# Tuning a minibinder against tetrahydromethanopterin S-methyltransferase subunit A

The target is tetrahydromethanopterin S-methyltransferase subunit A from Nitrososphaeria.

Target sequence: MNIKYQLEQAAGVVCKVIYPVHVSSFSGKGTEVAICTLSSIDLLKKISSDAIMDKLLIVGRLFSENKGIDHLIQFCTMSSTMKYLILCGKDTNGHYPADALMNLMQFGLDEHNKIIGTKAPYPFIKCHPNLVNKFREQIKLIDLRECYNLDKIIESVNDLT

Starting binder sequence: NNMTTELFKIEDFIYILVPFEGGRVYIIRVNLLAEEASEESVQTTKYPDAESAQKMFDYIKNSGDVLEISDKDLEKALQLLLEYIKQVLQ

In silico complex, binder last:
Amino acid sequence: MNIKYQLEQAAGVVCKVIYPVHVSSFSGKGTEVAICTLSSIDLLKKISSDAIMDKLLIVGRLFSENKGIDHLIQFCTMSSTMKYLILCGKDTNGHYPADALMNLMQFGLDEHNKIIGTKAPYPFIKCHPNLVNKFREQIKLIDLRECYNLDKIIESVNDLT
Amino acid sequence: NNMTTELFKIEDFIYILVPFEGGRVYIIRVNLLAEEASEESVQTTKYPDAESAQKMFDYIKNSGDVLEISDKDLEKALQLLLEYIKQVLQ
């Protein structure tokens, strides 16, 4: 059994053991709206099981003010139809990626690729500035931090679609 | 349906398209530079159907320069996946 086959088998086992608790994100059938539940696992699961997934591009979480935001920028800009990102749930303690992301949208980066104005401790972005600018032009953040109410989140999605 | 497991490398990531029982399909992204397995270094996305998963997989593949995958890359990715499985099952 070659190493590639072993990797493929291990990937199958990952999928077997992670559902539903450890799945990082859930893709839906929508094109314009995504949801980030930040550190909130229970809220992610509630949304992922709801019929609102038919209107969502994706729902996932955000862990860090640097690598997490870099990945988010790459994903959102690859998804050219995406327009809105709802932030809900609790911002991640110690890293504050939602604070960093809100400040990125409002103030951008300084000359050292540091997000201006955030309390996040390591808010350095590696994405090329052109890609960051594309993200800032393409995406509107909807700030529902500290919202755990599924009905309110669903209402917000319906208002945007 | 006849979807099979596929994989490719862009930069320091291996992406794995995984058809799974019950019509579930996943894309796994493995960060080859990670020292430890975690939800971030072994990122998983569940798709509602094979068509949507395949479309996103092909889109990612076409978004960058696909690199050759060495045996060392495969061993690292395998190590991270096995470590992640252990963490989840703890």
């Amino acid at each position: 059994m070659n190493i590639k086959y072993q990797l493929e088998q291990a990937a199958g086992v990952v999928c077997k053991v992670i559902y539903p608790v450890h799945v990082s994100s859930f893709s839906g059938k929508g094109t314009e709206v995504a949801i980030c539940t930040l550190s909130s696992i229970d809220l992610l699961k509630k949304i992922s099981s709801d019929a609102i997934m038919d209107k969502l591009l994706i729902v996932g979480r955000l862990f860090s003010e640097n690598k997490g935001i870099d990945h988010l920028i790459q994903f959102c800009t690859m998804s050219s139809t995406m327009k809105y990102l709802i932030l809900c749930g609790k911002d991640t303690n110690g890293h504050y990626p939602a604070d960093a992301l809100m400040n990125l949208m409002q103030f951008g980066l300084d000359e050292h690729n540091k997000i201006i104005g955030t309390k996040a401790p390591y808010p350095f972005i590696k994405c090329h500035p052109n890609l960051v600018n594309k993200f800032r032009e393409q995406i509107k953040l909807i700030d529902l931090r500290e919202c755990y109410n599924l009905d309110k989140i669903i209402e917000s999605v319906n208002d945007l679609t | 349906n006849n979807m099979t497991t596929e994989l490719f490398k862009i930069e320091d990531f291996i992406y794995i398209l995984v058809p799974f029982e019950g019509g579930r399909v996943y894309i796994i992204r493995v960060n080859l530079l990670a020292e430890e397995a975690s939800e971030e270094s072994v990122q998983t996305t569940k798709y509602p159907d094979a068509e949507s998963a395949q479309k996103m997989f092909d889109y990612i593949k076409n978004s960058g320069d696909v690199l050759e995958i060495s045996d060392k890359d495969l061993e690292k990715a395998l190590q991270l996946l096995l470590e992640y499985i252990k963490q989840v099952l703890q």

All structures and binding outcomes here are computer predictions, not measurements.

## Step 1. Val42→Gln

What does Val42→Gln do in the binder's fourth strand? Predicted affinity stays about level. Valine only grazes the target's Ser24, and the longer, polar glutamine only grazes Ser24 and Val14. The side chain of binder Thr44 loses its hydrogen bonds to target Ser24, while binder Glu40 gains one to target Ser64. The starting design remains the baseline, the best design so far.

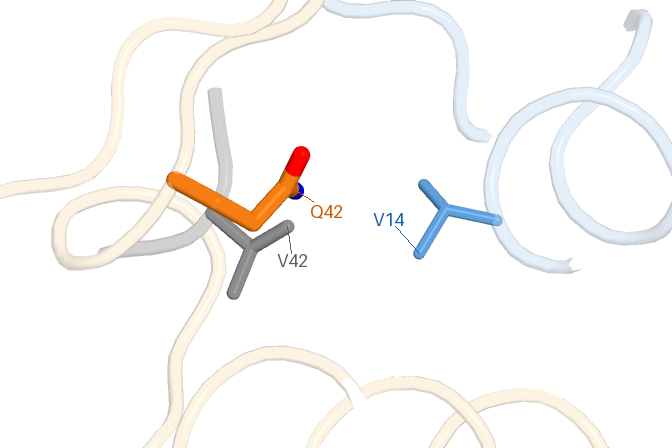
Val42→Gln is shown near target Val14, with the old side chain in gray, the new one in orange and the target in blue. In every panel, a dashed line is a polar contact in that particular model; only those that persist from model to model count as bonds in the text.

## Step 2. Thr5→His and Lys46→Tyr

How does the binder fare with Thr5→His in a loop and Lys46→Tyr in the fourth strand? It is a poorer predicted binder, and neither mutation is kept. His5 still rests against the target's Glu8 and adds a hydrogen bond to its backbone. Tyr46, like lysine, lies against the target's Tyr19 and Phe26, but binder Pro48 loses contact with target Ser27. This step alone cannot divide the blame.

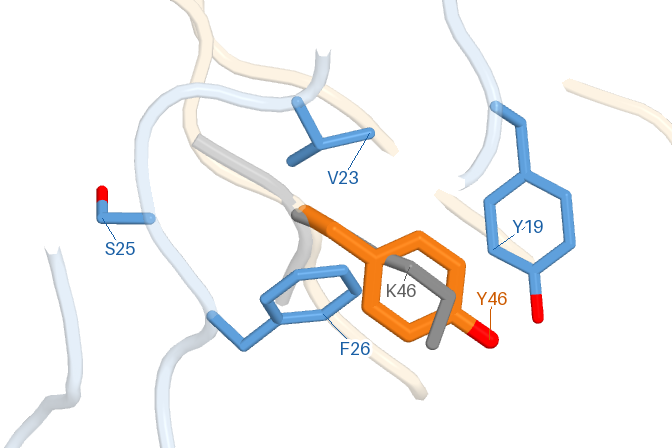
Lys46→Tyr is shown with target Tyr19, Val23, Ser25 and Phe26.

## Step 3. Leu74→Phe

Does a larger side chain in the binder's second helix, Leu74→Phe, matter? It is computed to be roughly neutral, so leucine stays. Phenylalanine keeps the contacts with the target's Ile3 and Lys4 and also reaches its Leu7. Leucine may already cover this end of the target helix well enough.

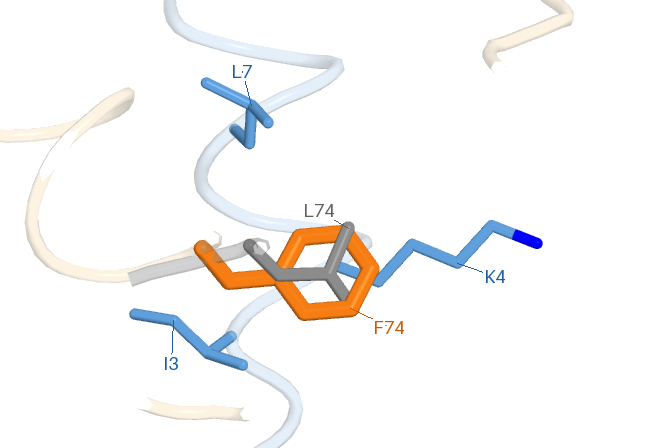
Leu74→Phe is shown with target Ile3, Lys4 and Leu7.

## Step 4. Phe20→Arg

What if Phe20→Arg puts a charge in the binder's second strand? Predicted affinity hardly moves, and the baseline stands. Phenylalanine touches the target's Cys15 and Lys16, whereas arginine keeps only Cys15. Elsewhere, binder Ser63 meets target Met78. The aromatic ring appears dispensable in this setting.

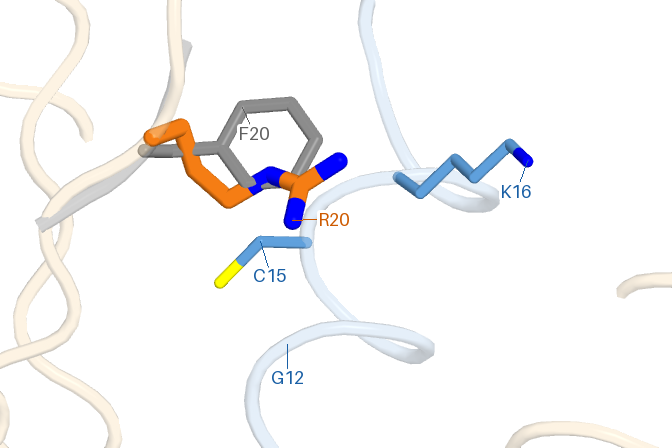
Phe20→Arg is shown with target Gly12, Cys15 and Lys16.

## Step 5. Thr44→Val

What happens when Thr44→Val swaps a hydroxyl for a methyl in the binder's fourth strand? Predicted affinity falls sharply, and threonine stays.

Thr44 sits against the target's Ile18 and pairs, backbone to backbone, with its Ser24 and Ser25. The threonine hydroxyl also hydrogen-bonds to the side chain and backbone of Ser24. Valine keeps the packing and pairing but loses the hydroxyl's bonds, and binder Tyr26 loses contact with target Ile18. Those bonds also vanish in step 1 without a net penalty, so their loss may not be the whole cause. Valine branches right beside the backbone and may force a methyl into a polar spot.

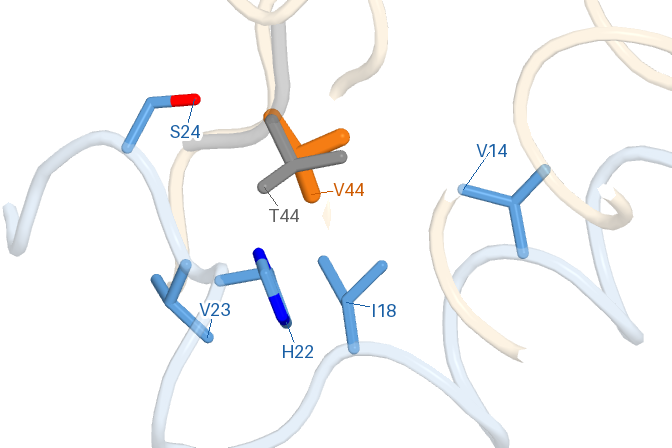
Thr44→Val is shown with target Val14, Ile18, His22, Val23 and Ser24.

## Step 6. Ser38→Gly and Thr44→Val

Does Thr44→Val behave differently alongside the loop mutation Ser38→Gly? The pair is computed to be strongly unfavorable and is dropped. Binder position 38 makes no lasting target contact as serine or glycine, and Val44 again lacks the side-chain bonds to target Ser24. A new salt bridge between binder Asp49 and target Lys29 does not make up the difference.

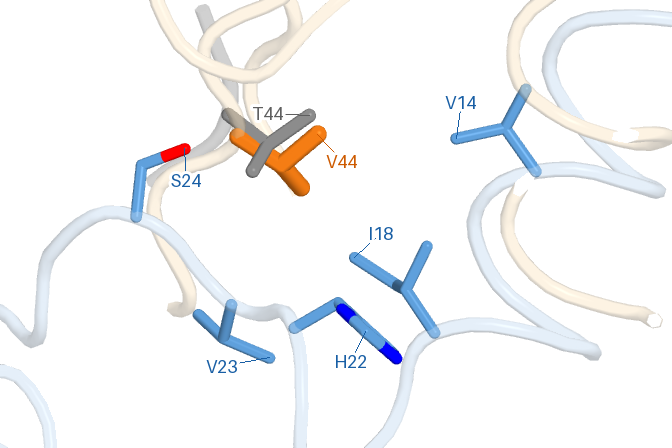
Thr44→Val is shown among target Val14, Ile18, His22, Val23 and Ser24.

## Step 7. Lys46→Tyr

What does Lys46→Tyr do by itself? It is expected to hurt, so the baseline is unchanged. Tyrosine preserves the contacts with the target's Tyr19 and Phe26 and the backbone pairing with its Ser25 and Ser27. However, binder Pro48 again parts from target Ser27, and binder Ile28 parts from target Cys15. The bulky ring may nudge the binder out of place, which could also account for step 2.

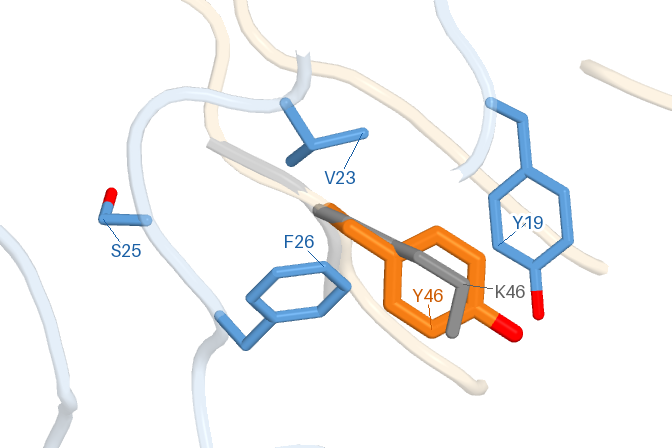
Lys46→Tyr is shown beside target Tyr19, Val23, Ser25 and Phe26.

## Step 8. Lys46→Leu

How does Lys46→Leu compare at the same position? Predicted affinity rises, and this design becomes the baseline.

Leucine has the same target partners as lysine, so the visible gains lie around it. Binder Phe20 now touches target Tyr19, binder Arg24 hydrogen-bonds to that tyrosine, and binder Tyr26 hydrogen-bonds to the backbone of target Cys15. A plausible reading is that a compact, nonpolar side chain fits the target's aromatic patch better than charged lysine or bulky tyrosine, letting nearby residues settle in.

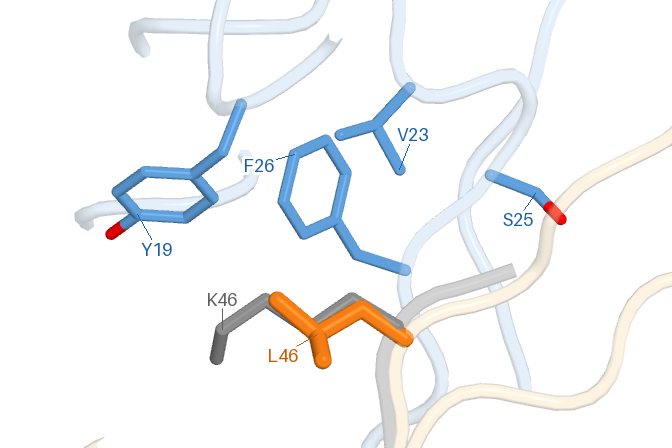
Lys46→Leu is shown with target Tyr19, Val23, Ser25 and Phe26.

## Step 9. Tyr26→Phe

What follows when Tyr26→Phe removes a hydroxyl from the binder's third strand? Predicted binding is much the same, and tyrosine is retained. The hydrogen bond to the backbone of target Cys15 disappears, but the ring still lies against the target's Cys15, Ile18 and Val23 and adds Tyr19. Ring packing seems to matter more here than the hydroxyl.

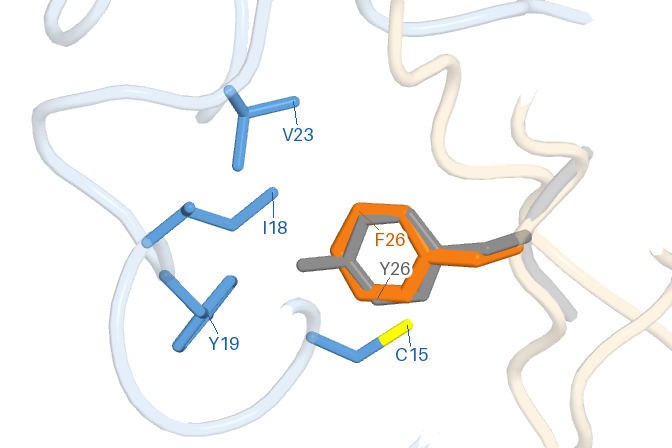
Tyr26→Phe is shown with target Cys15, Ile18, Tyr19 and Val23.

## Step 10. Leu7→Val

Is the binder's first strand sensitive to Leu7→Val? The mutation is computed to make little difference and is not carried forward. Leucine rests against the target's Lys4, while the shorter valine only brushes Lys4 and Glu8. That contact probably contributes little.

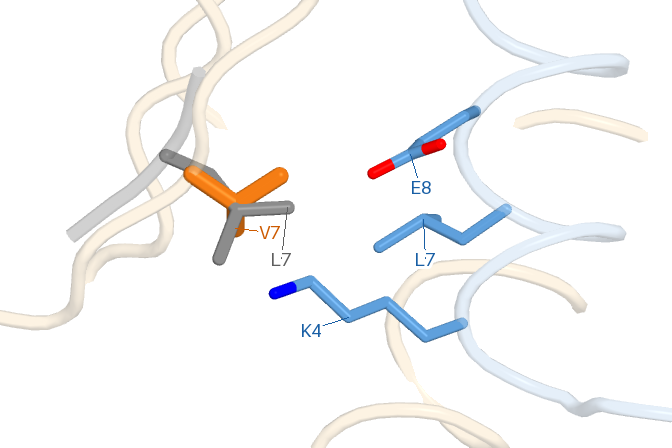
Binder Leu7→Val is shown with target Lys4, Leu7 and Glu8.

## Step 11. Asn31→Asp

What does a negative charge in the binder's third strand, from Asn31→Asp, change? The result is a better predicted binder and the new baseline. Asparagine has no persistent target contact, but aspartate forms a salt bridge with the target's Lys67. The two side chains are nearly the same size, which points to charge as the source of the gain.

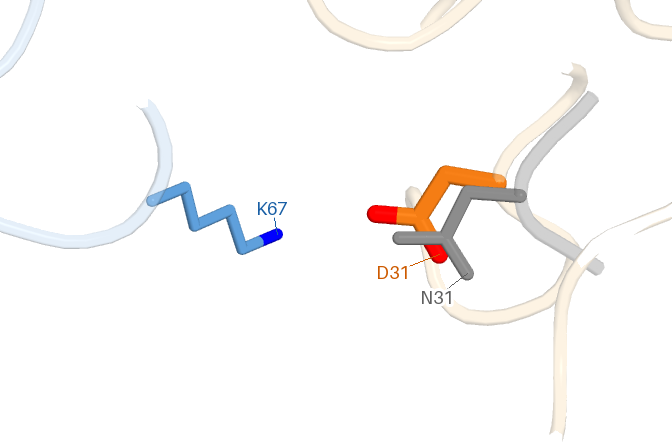
Asn31→Asp is shown with target Lys67.

## Step 12. Asp31→Gln

How does Asp31→Gln, with its longer, neutral side chain, perform? Predicted affinity falls, so aspartate stays. The salt bridge to target Lys67 is gone, and glutamine finds no stable partner. Both neutral amides now trail aspartate, strengthening the case for charge pairing.

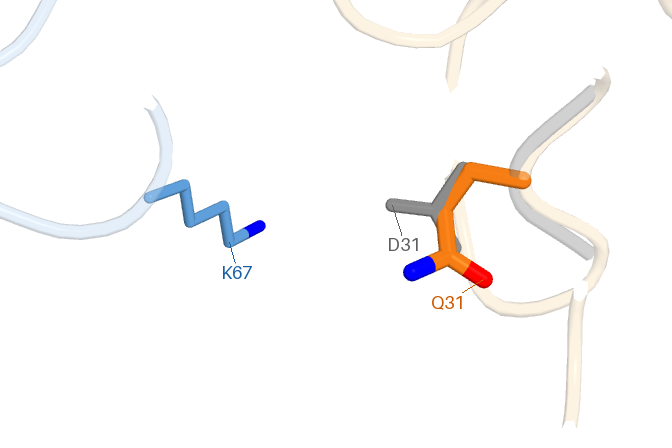
Asp31→Gln is shown with target Lys67.

## Step 13. Glu39→Met and Glu40→Thr

What if Glu39→Met and Glu40→Thr neutralize neighboring acids in a binder loop? Together they are computed to be unfavorable, and both glutamates remain.

Glu39 forms a salt bridge with the target's Arg61 and touches its Ser24 and Phe63, but methionine keeps only Ser24. Glu40 touches target Phe63 and hydrogen-bonds to target Ser64 and the Gly68 backbone, whereas threonine holds none of these. The loop's polar contacts probably matter, though the two mutations' shares cannot be separated.

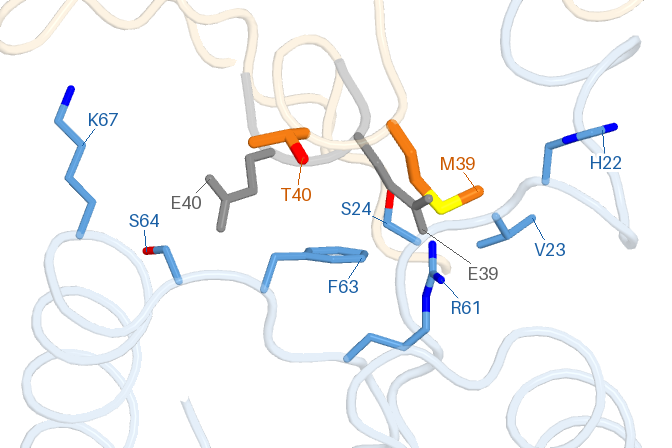
Glu39→Met and Glu40→Thr are shown with target residues including Ser24, Arg61, Phe63 and Ser64.

## Step 14. Leu46→Lys and Leu78→Val

What comes of pairing the reversal Leu46→Lys with Leu78→Val in the binder's second helix? The combination is expected to hurt and is set aside. With lysine back, the neighboring contacts gained in step 8 with target Tyr19 and Cys15 disappear. Val78 keeps the target's Gln6 and Leu7 but no longer reaches Ile3. The result fits a preference for Leu46, although the shorter Val78 may contribute.

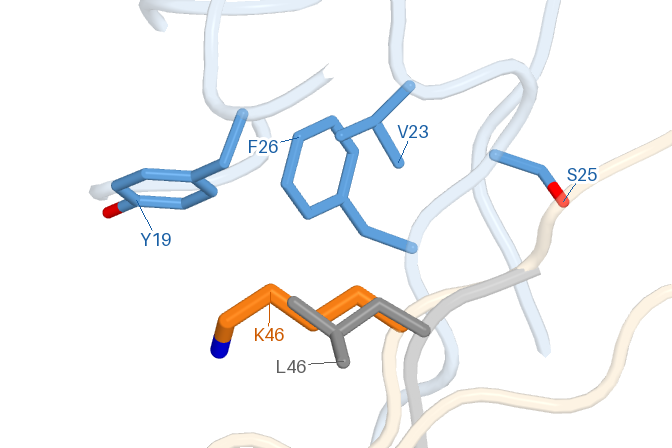
Leu46→Lys is shown with target Tyr19, Val23, Ser25 and Phe26.

## Step 15. Tyr26→Phe

Does Tyr26→Phe act differently now that the binder carries Asp31? Predicted affinity is again about unchanged, and the baseline keeps tyrosine. As before, phenylalanine trades the hydrogen bond to the backbone of target Cys15 for contact with target Tyr19. Either ring appears to serve.

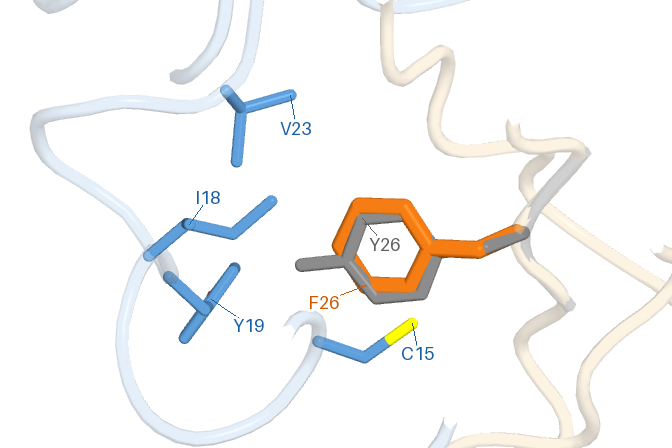
Tyr26→Phe is shown beside target Cys15, Ile18, Tyr19 and Val23.

## Step 16. Leu7→His and Thr44→Leu

How do Leu7→His and Thr44→Leu, in the binder's first and fourth strands, work together? They are computed to be about neutral, and neither is adopted. His7 gives up the target's Lys4 and only skims its Glu8. Leu44 keeps the backbone pairing, loses the hydroxyl's bonds to target Ser24, and reaches target Cys15 as well as Ile18.

The contrast with valine shows that a design can do without this hydroxyl. Leucine branches farther from the backbone, so it may avoid the polar spot while recovering something through extra packing. A contribution from His7 cannot be excluded.

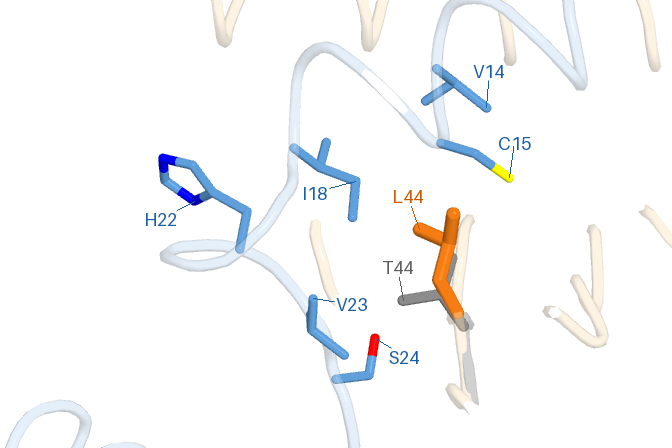
Thr44→Leu is shown with target Val14, Cys15, Ile18, His22, Val23 and Ser24.

## Step 17. Leu33→Glu and Tyr59→Leu

What is the effect of Leu33→Glu in a binder loop together with Tyr59→Leu in the first helix? Predicted affinity rises, and both mutations join the baseline.

Leu33 has no regular target partner, and Glu33 makes only glancing contact with the target's Lys126. Leu59 loses tyrosine's hydrogen bond to the backbone of target Met78 but still rests against that residue. Meanwhile, binder Met56 gains contact with target Phe75, and binder Ile28 with target Val14. Closer nonpolar packing or a weak charge attraction could be responsible, and neither mutation is tested alone.

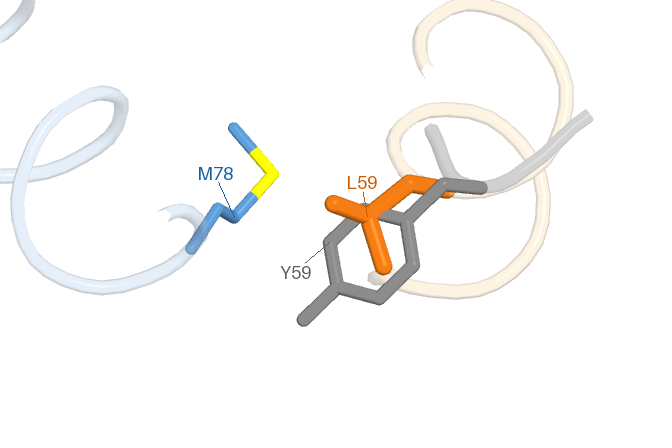
Tyr59→Leu is shown with target Met78.

## What this target wants from a binder

The best design comes from step 17 and carries Asn31→Asp, Leu33→Glu, Lys46→Leu and Tyr59→Leu. It is a far better predicted binder than the start, and its interface is modelled with confidence.

Final binder sequence: NNMTTELFKIEDFIYILVPFEGGRVYIIRVDLEAEEASEESVQTTLYPDAESAQKMFDLIKNSGDVLEISDKDLEKALQLLLEYIKQVLQ

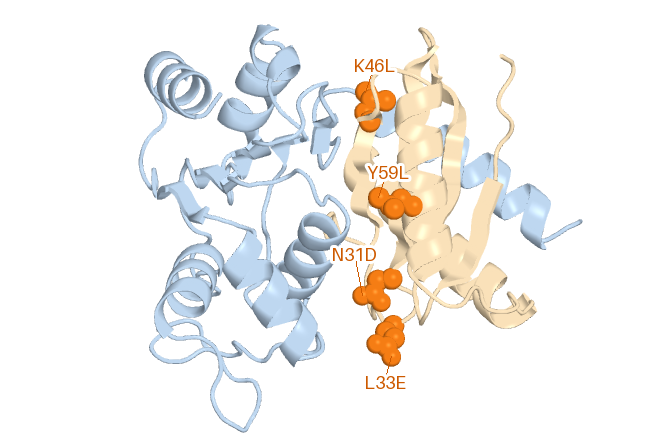
The final complex is shown with the target in pale blue, the binder in pale orange and the side chains that differ from the start as orange spheres.

The predictions favor a binder whose fourth strand pairs with the target's backbone at Ser24, Ser25 and Ser27. On that strand they favor threonine at position 44, with leucine tolerated in the one combination tried, and a compact, nonpolar leucine at 46 against the target's Tyr19 and Phe26.

They also favor acids facing the target's stretch from Arg61 to Gly68: binder Asp31 opposite target Lys67, and the binder's Glu39 and Glu40 as a pair. Binder Glu33 and Leu59 are likewise supported only together. Nonpolar residues on the binder's sheet and second helix cover the target's first helix, and there is some latitude at binder positions 7, 20 and 74, with either tyrosine or phenylalanine suiting 26.

The predictions argue most strongly against valine at binder position 44. They also disfavor tyrosine or lysine at 46, a neutral amide at 31, and replacing the loop glutamates at 39 and 40 with methionine and threonine.